Interviewer: The target is a DeoR family transcriptional regulator from Bacillaceae: KLMRIQEMEEYILKHGATSPDELCEVFNVSKNTVRRDINKLAEKGVIKKVYGGVTSAEKSVLVPFENRTIQHQ

The starting nanobody, numbered sequentially along its chain, is: QVQLQESGGGLVQAGGSLRLSCAVSGINVRDYIMYWYRQAPGKQRELVAIIFDSGLLHYADSAKGRFTISRDNTKNTVYLQMDNLKPEDTAVYYCNAFRGTDDYWGQGTQVTVSS

Designer: Every structure and binding outcome here is a computed prediction, not a measurement.

Interviewer: Is complex formation favoured or disfavoured by D53->V in CDR2 with G100->D in CDR3?

Designer: Disfavoured, the model predicts. In the starting design, D53 only grazes target E7, and the G100 backbone hydrogen-bonds to target E10. The mutant has no reliable pose, so the cause is unclear, and the start remains the current lead.

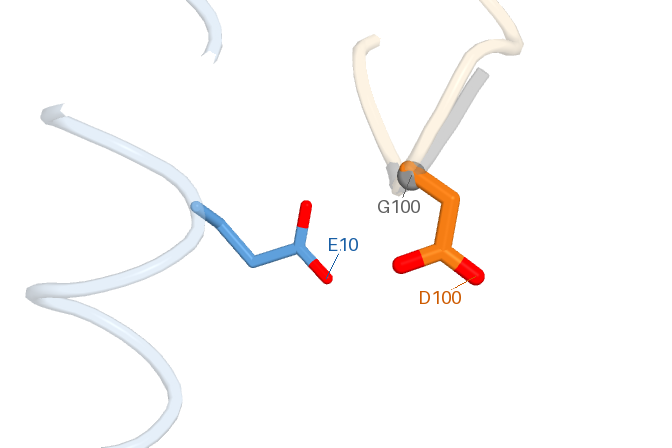
G100->D overlaid on the earlier pose near target E10, with old side chains gray, new ones orange and target residues blue. Each close-up shows one of several predicted models, with close polar atoms joined by dashes; only those that persist from model to model count as bonds in the text.

Interviewer: Is S54->R in CDR2 with N96->Y in CDR3 better, worse or the same?

Designer: Far worse, as predicted. S54 hydrogen-bonds to target E7 through both backbone and side chain, and N96 to target K14. No dependable pose emerges, perhaps because bulky replacements crowd these close polar contacts.

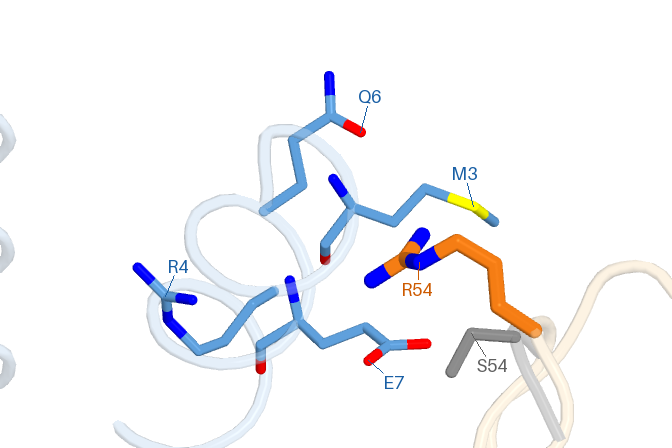
S54->R overlaid on the earlier pose near target R4, Q6 and E7.

Interviewer: Would T101->Y with D102->N, both in CDR3, bind less well than the current lead?

Designer: No, it is predicted to bind better, and both edits carry forward. Neither original residue holds a steady contact. Y101 now packs against target L13 and E58 and hydrogen-bonds to E58, which suits a ring with a polar tip. N102 stays out of contact, though shedding a negative charge could also matter.

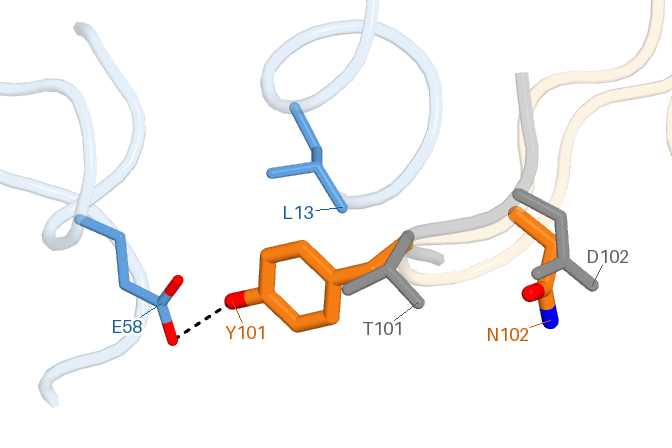
T101->Y and D102->N with target L13 and E58.

Interviewer: Do the CDR2 edits S54->I and L56->N favour the complex?

Designer: They strongly disfavour it in the prediction. Isoleucine lacks the hydroxyl that S54 offers target E7, and asparagine is more polar than L56, which rests against target F27. Either loss could matter, but the model cannot place this mutant with confidence.

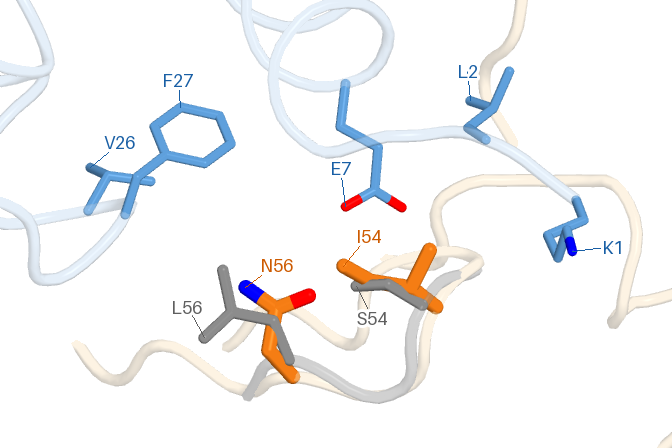
S54->I and L56->N near target E7, V26 and F27.

Interviewer: How does F52->L with S54->P, also in CDR2, compare?

Designer: Its predicted binding is far worse. The F52 ring lies against target E7, V26 and F27, and leucine offers less surface. Proline has neither a hydroxyl nor a backbone NH to give E7. With no trustworthy pose, these remain inferences.

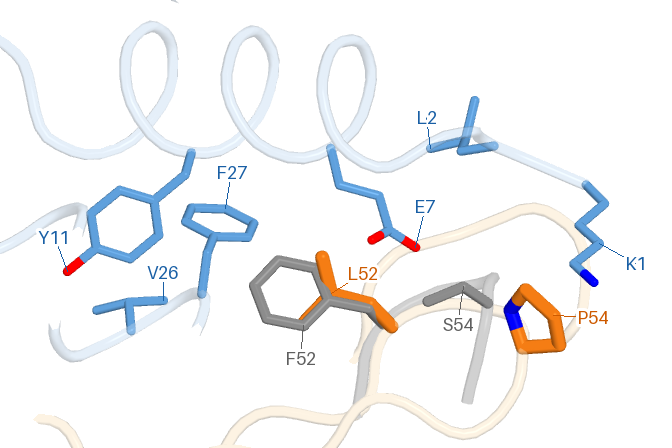
F52->L and S54->P overlaid on the earlier pose near target E7, V26 and F27.

Interviewer: Would Y35->K in CDR1 with G100->R weaken binding?

Designer: Yes, it is expected to bind less well. In the current lead, Y35 packs against target K14 and H15, and G100 bonds to target E10. The mutant docks differently: K35 hydrogen-bonds to the H15 backbone, while R100 makes a backbone bond to target E22 and a salt bridge to target E25. These apparently do not repay the loss of the original arrangement.

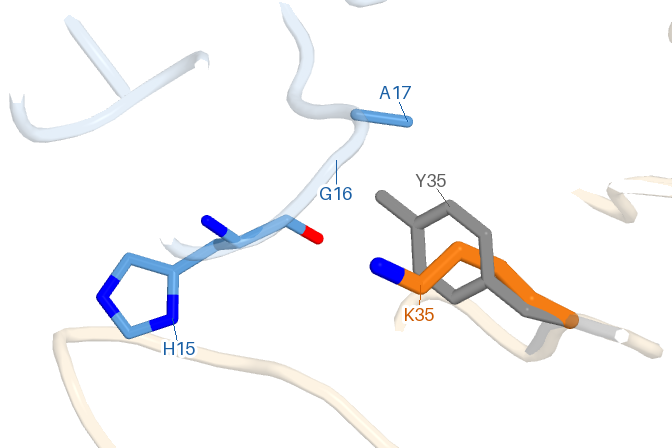
Y35->K near target H15, G16 and A17, with the old binder overlaid on the new pose.

Interviewer: Is the complex favoured by G100->R with D103->E, both in CDR3?

Designer: The prediction barely moves, so the current lead stays. R100 keeps the backbone bond to target E10 and adds salt bridges to target E9 and E10, while E103 preserves the salt bridge from D103 to target K14. The contacts don't explain why the extra charge pairing brings no gain.

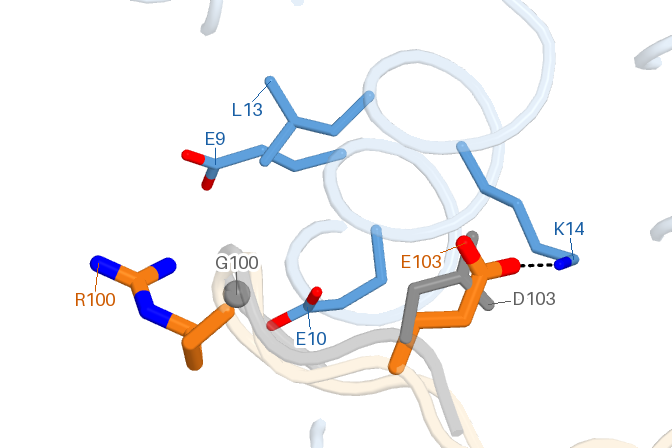
G100->R and D103->E with target E9, E10 and K14.

Interviewer: Is N96->Q with F98->Y in CDR3 better, worse or the same?

Designer: Worse, by prediction. Q96 still hydrogen-bonds to target K14, but Y98 packs only on K14, where F98 also covers target L13. Binder Y35 trades packing on target H15 for a hydrogen bond, and framework Y37 gains a bond to K14, but D103 loses its salt bridge. Even slightly larger side chains seem to disturb the fit around this lysine.

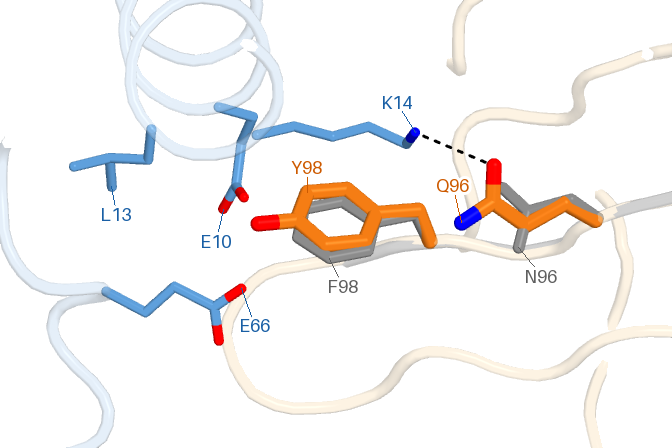
N96->Q and F98->Y near target L13 and K14, with the old binder overlaid on the new pose.

Interviewer: Would F98->Q with Y101->I bind less well?

Designer: Yes, the model expects so, and it settles on no clear pose. Both original rings pack against target L13, with F98 also on target K14 and Y101 bonded to target E58. Removing both plausibly leaves that leucine poorly covered.

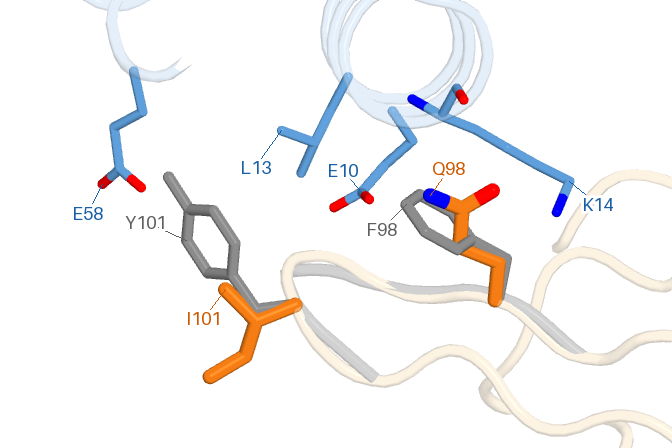
F98->Q and Y101->I overlaid on the earlier pose near target L13, K14 and E58.

Interviewer: Does N96->W with R99->Y in CDR3 favour the complex?

Designer: It is predicted to disfavour it strongly. N96 bonds to target K14, and R99 leans on target L2. Tryptophan may be too large for the asparagine's place, but the pose is uncertain and neither edit can be singled out.

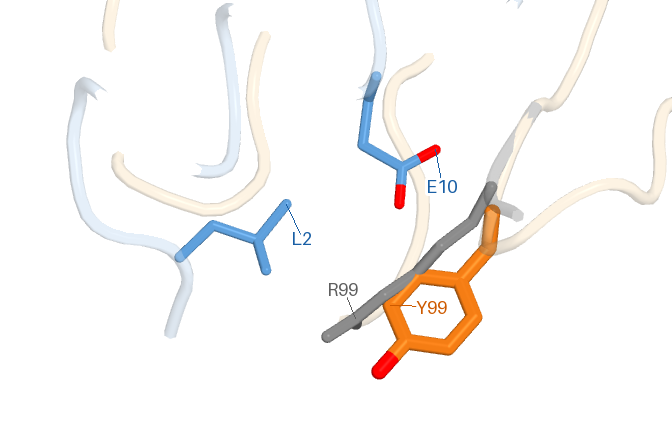
R99->Y overlaid on the earlier pose near target L2 and E10.

Interviewer: How does D53->I with G100->D compare?

Designer: Far better in the prediction, and it becomes the current lead. D53, which by now packs on target K1 and L2 and bonds to the L2 backbone, gives way to an isoleucine whose backbone bonds to target E7. Removing an acid near that glutamate may help. D100 keeps the backbone bond to target E10, despite their like charges. G100->D also appears in the first mutant, but its partner edit and the CDR3 background differ, so neither edit earns sole credit.

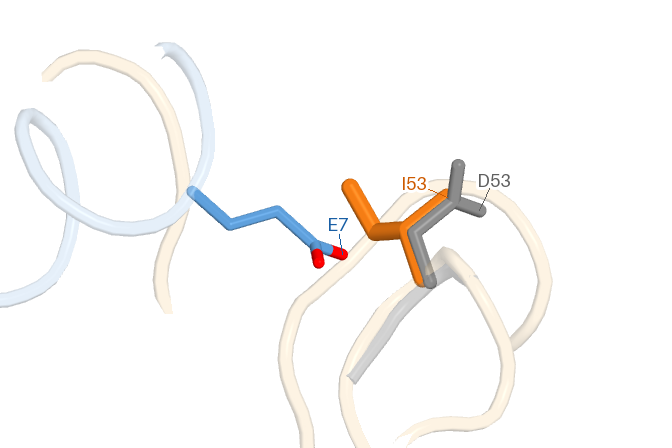
D53->I near target E7, with the old binder overlaid on the new pose.

Interviewer: Would the CDR1 edits I33->V and Y35->F weaken binding?

Designer: Yes, predicted binding is far weaker. I33 packs against target E10, which the shorter valine hardly reaches. F35 keeps the tyrosine's packing on target K14 and H15. Elsewhere, Y101 loses its bond to target E58, and D100 no longer sits close to E10. These modest shifts don't fully explain so large a drop.

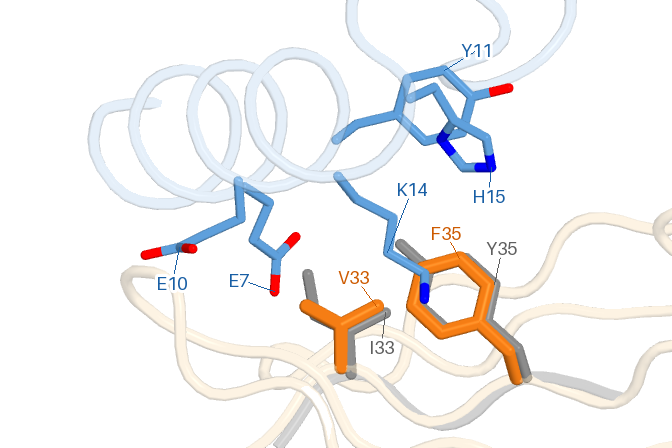
I33->V and Y35->F with target E10, K14 and H15.

Interviewer: Is the complex favoured by F98->L with R99->E?

Designer: It is strongly disfavoured in the model, and the binder docks differently. L98 leaves the phenylalanine's site on target L13 and K14, making a backbone bond to target Q6 and packing on target K44. R99 only brushes target E10, and E99 has no lasting contact. Losing the ring, or adding an acid near E10, could unsettle the original pose.

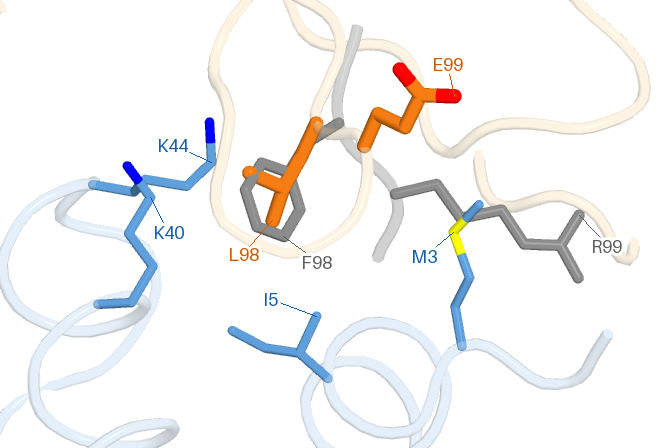
F98->L and R99->E near target M3, I5 and K44, with the old binder overlaid on the new pose.

Interviewer: Is I33->V with S54->M better, worse or the same?

Designer: Worse, the model predicts. V33 gives up packing on target E10 and just skims target E7. M54 keeps the backbone bond to E7 and packs on target R4, E7 and F27, but lacks the serine's side-chain bond. Binder F52 gains packing on target Y11, and I53 on E7, while Y37 loses its bond to target H15. The added packing seemingly cannot cover the losses.

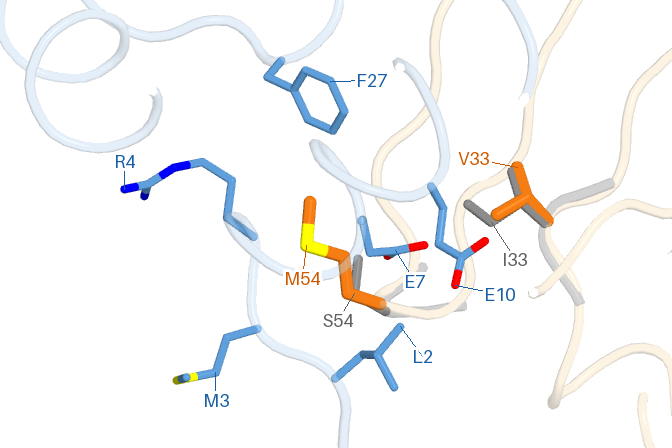
I33->V and S54->M with target R4, E7, E10 and F27.

Interviewer: Would I50->V with L56->H in CDR2 bind less well?

Designer: No, it is predicted to bind better, and both edits join the current lead. H56 keeps the leucine's packing on target F27 and adds a hydrogen bond to the backbone of target V26. V50 gives up the isoleucine's contact with target Y11, but binder Y35 and F52 now pack there, perhaps using the freed space. Either edit could contribute.

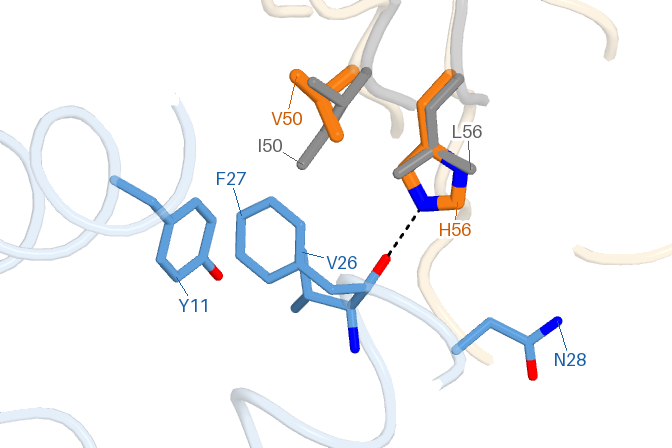
I50->V and L56->H with target Y11, V26 and F27.

Interviewer: Does F52->H with D103->Q favour the complex?

Designer: The prediction strongly disfavours it and gives no firm pose. Histidine is smaller and more polar than F52, which lies against target E7, Y11, V26 and F27. Glutamine lacks the charge that pairs D103 with target K14. Both are plausible costs.

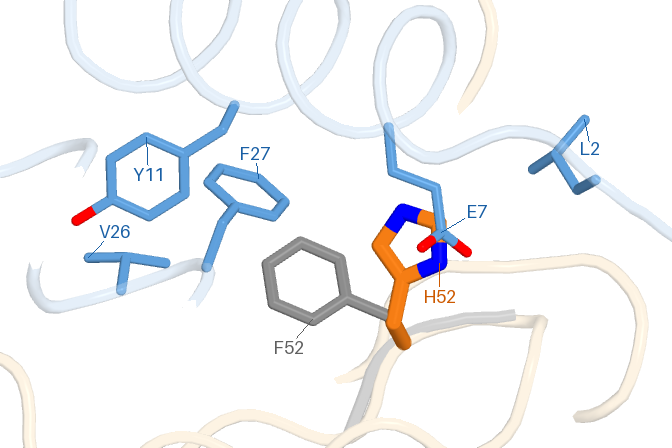
F52->H overlaid on the earlier pose near target E7, Y11, V26 and F27.

Interviewer: How does S54->K with D103->G compare?

Designer: Far worse in predicted binding, with the pose unresolved. The edits remove the serine hydroxyl that bonds to target E7 and the acid that pairs with target K14. Lysine could in principle pair with E7, but nothing shows it doing so.

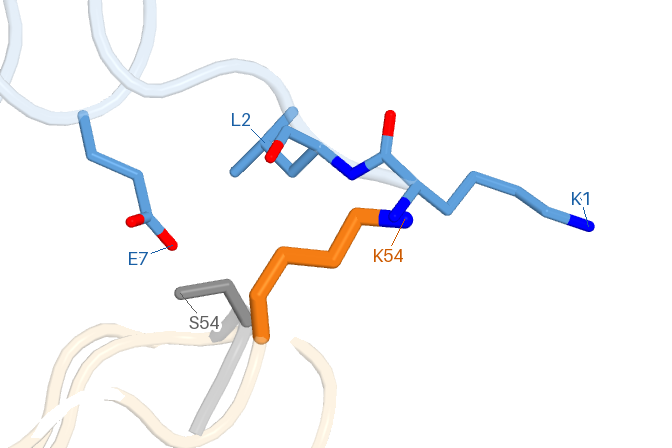
S54->K overlaid on the earlier pose near target K1, L2 and E7.

Interviewer: Would L57->Y in CDR2 with N96->G weaken binding?

Designer: Yes, by a large predicted margin. L57 scarcely meets target V26, and Y57 finds no stable contact. G96 loses the asparagine's hydrogen bond to target K14, although D103 gains packing there. That lost bond is the likelier cause, but the edits come together.

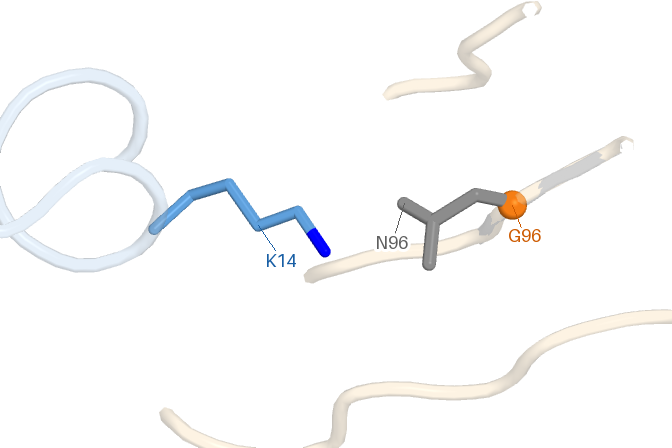
N96->G beside target K14.

Interviewer: Is the complex favoured by F52->Y with H58->V in CDR2?

Designer: It is strongly disfavoured in the prediction, with no convincing pose. Tyrosine adds a hydroxyl to the ring lying against target E7, Y11, V26 and F27, possibly crowding it. Valine may fall short of target E25 and V26, where H58 packs.

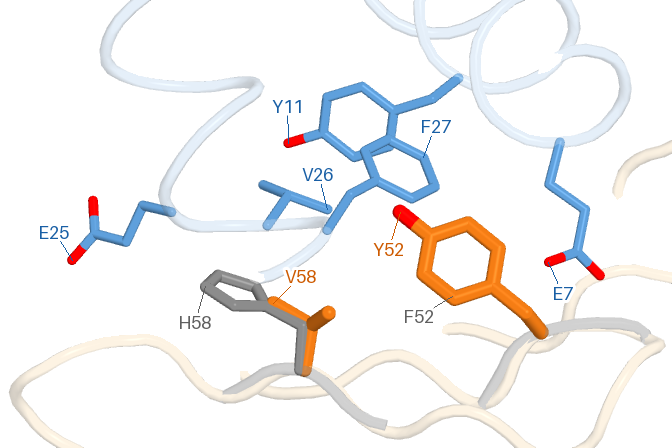
F52->Y and H58->V overlaid on the earlier pose near target Y11, E25, V26 and F27.

Interviewer: Which design is best overall?

Designer: The one carrying I50->V, D53->I, L56->H, G100->D, T101->Y and D102->N. It has a confidently modelled interface and is predicted to bind far better than the start.

Its sequence is: QVQLQESGGGLVQAGGSLRLSCAVSGINVRDYIMYWYRQAPGKQRELVAVIFISGHLHYADSAKGRFTISRDNTKNTVYLQMDNLKPEDTAVYYCNAFRDYNDYWGQGTQVTVSS

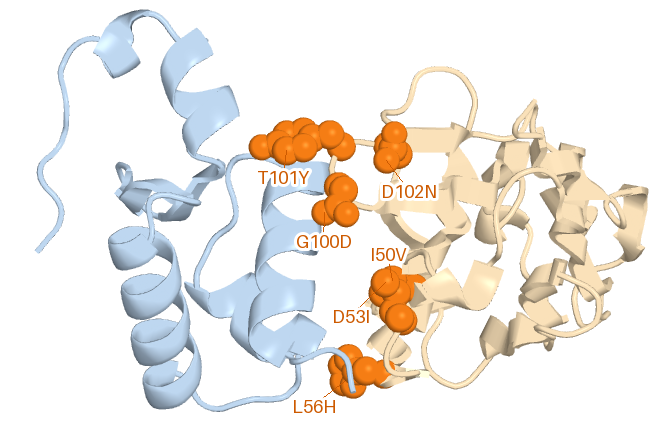
The whole final complex, with the target pale blue, the binder pale orange and side chains that differ from the start as orange spheres.

Interviewer: What does this target want from a binder?

Designer: The predictions favour a close fit around target K14: binder N96 for a hydrogen bond, an acid at 103 for a salt bridge, and the rings of Y35, Y37 and F98 for packing. Y101 joins F98 in covering target L13, and I33 reaches target E10. Binder position 100 bonds to E10 through its backbone and can accommodate either charge, depending on context.

In CDR2, they favour F52 against target Y11, V26 and F27, with I53 and the small, polar S54 bonding to target E7. H56 combines packing with a hydrogen bond, H58 rests on target E25 and V26, and valine suffices at binder position 50.

Edits always come in pairs here, so individual effects are inferred. Still, the predictions argue against replacing F52, S54, N96 or F98, shortening I33, or removing the charge at 103, even when the substitution looks conservative.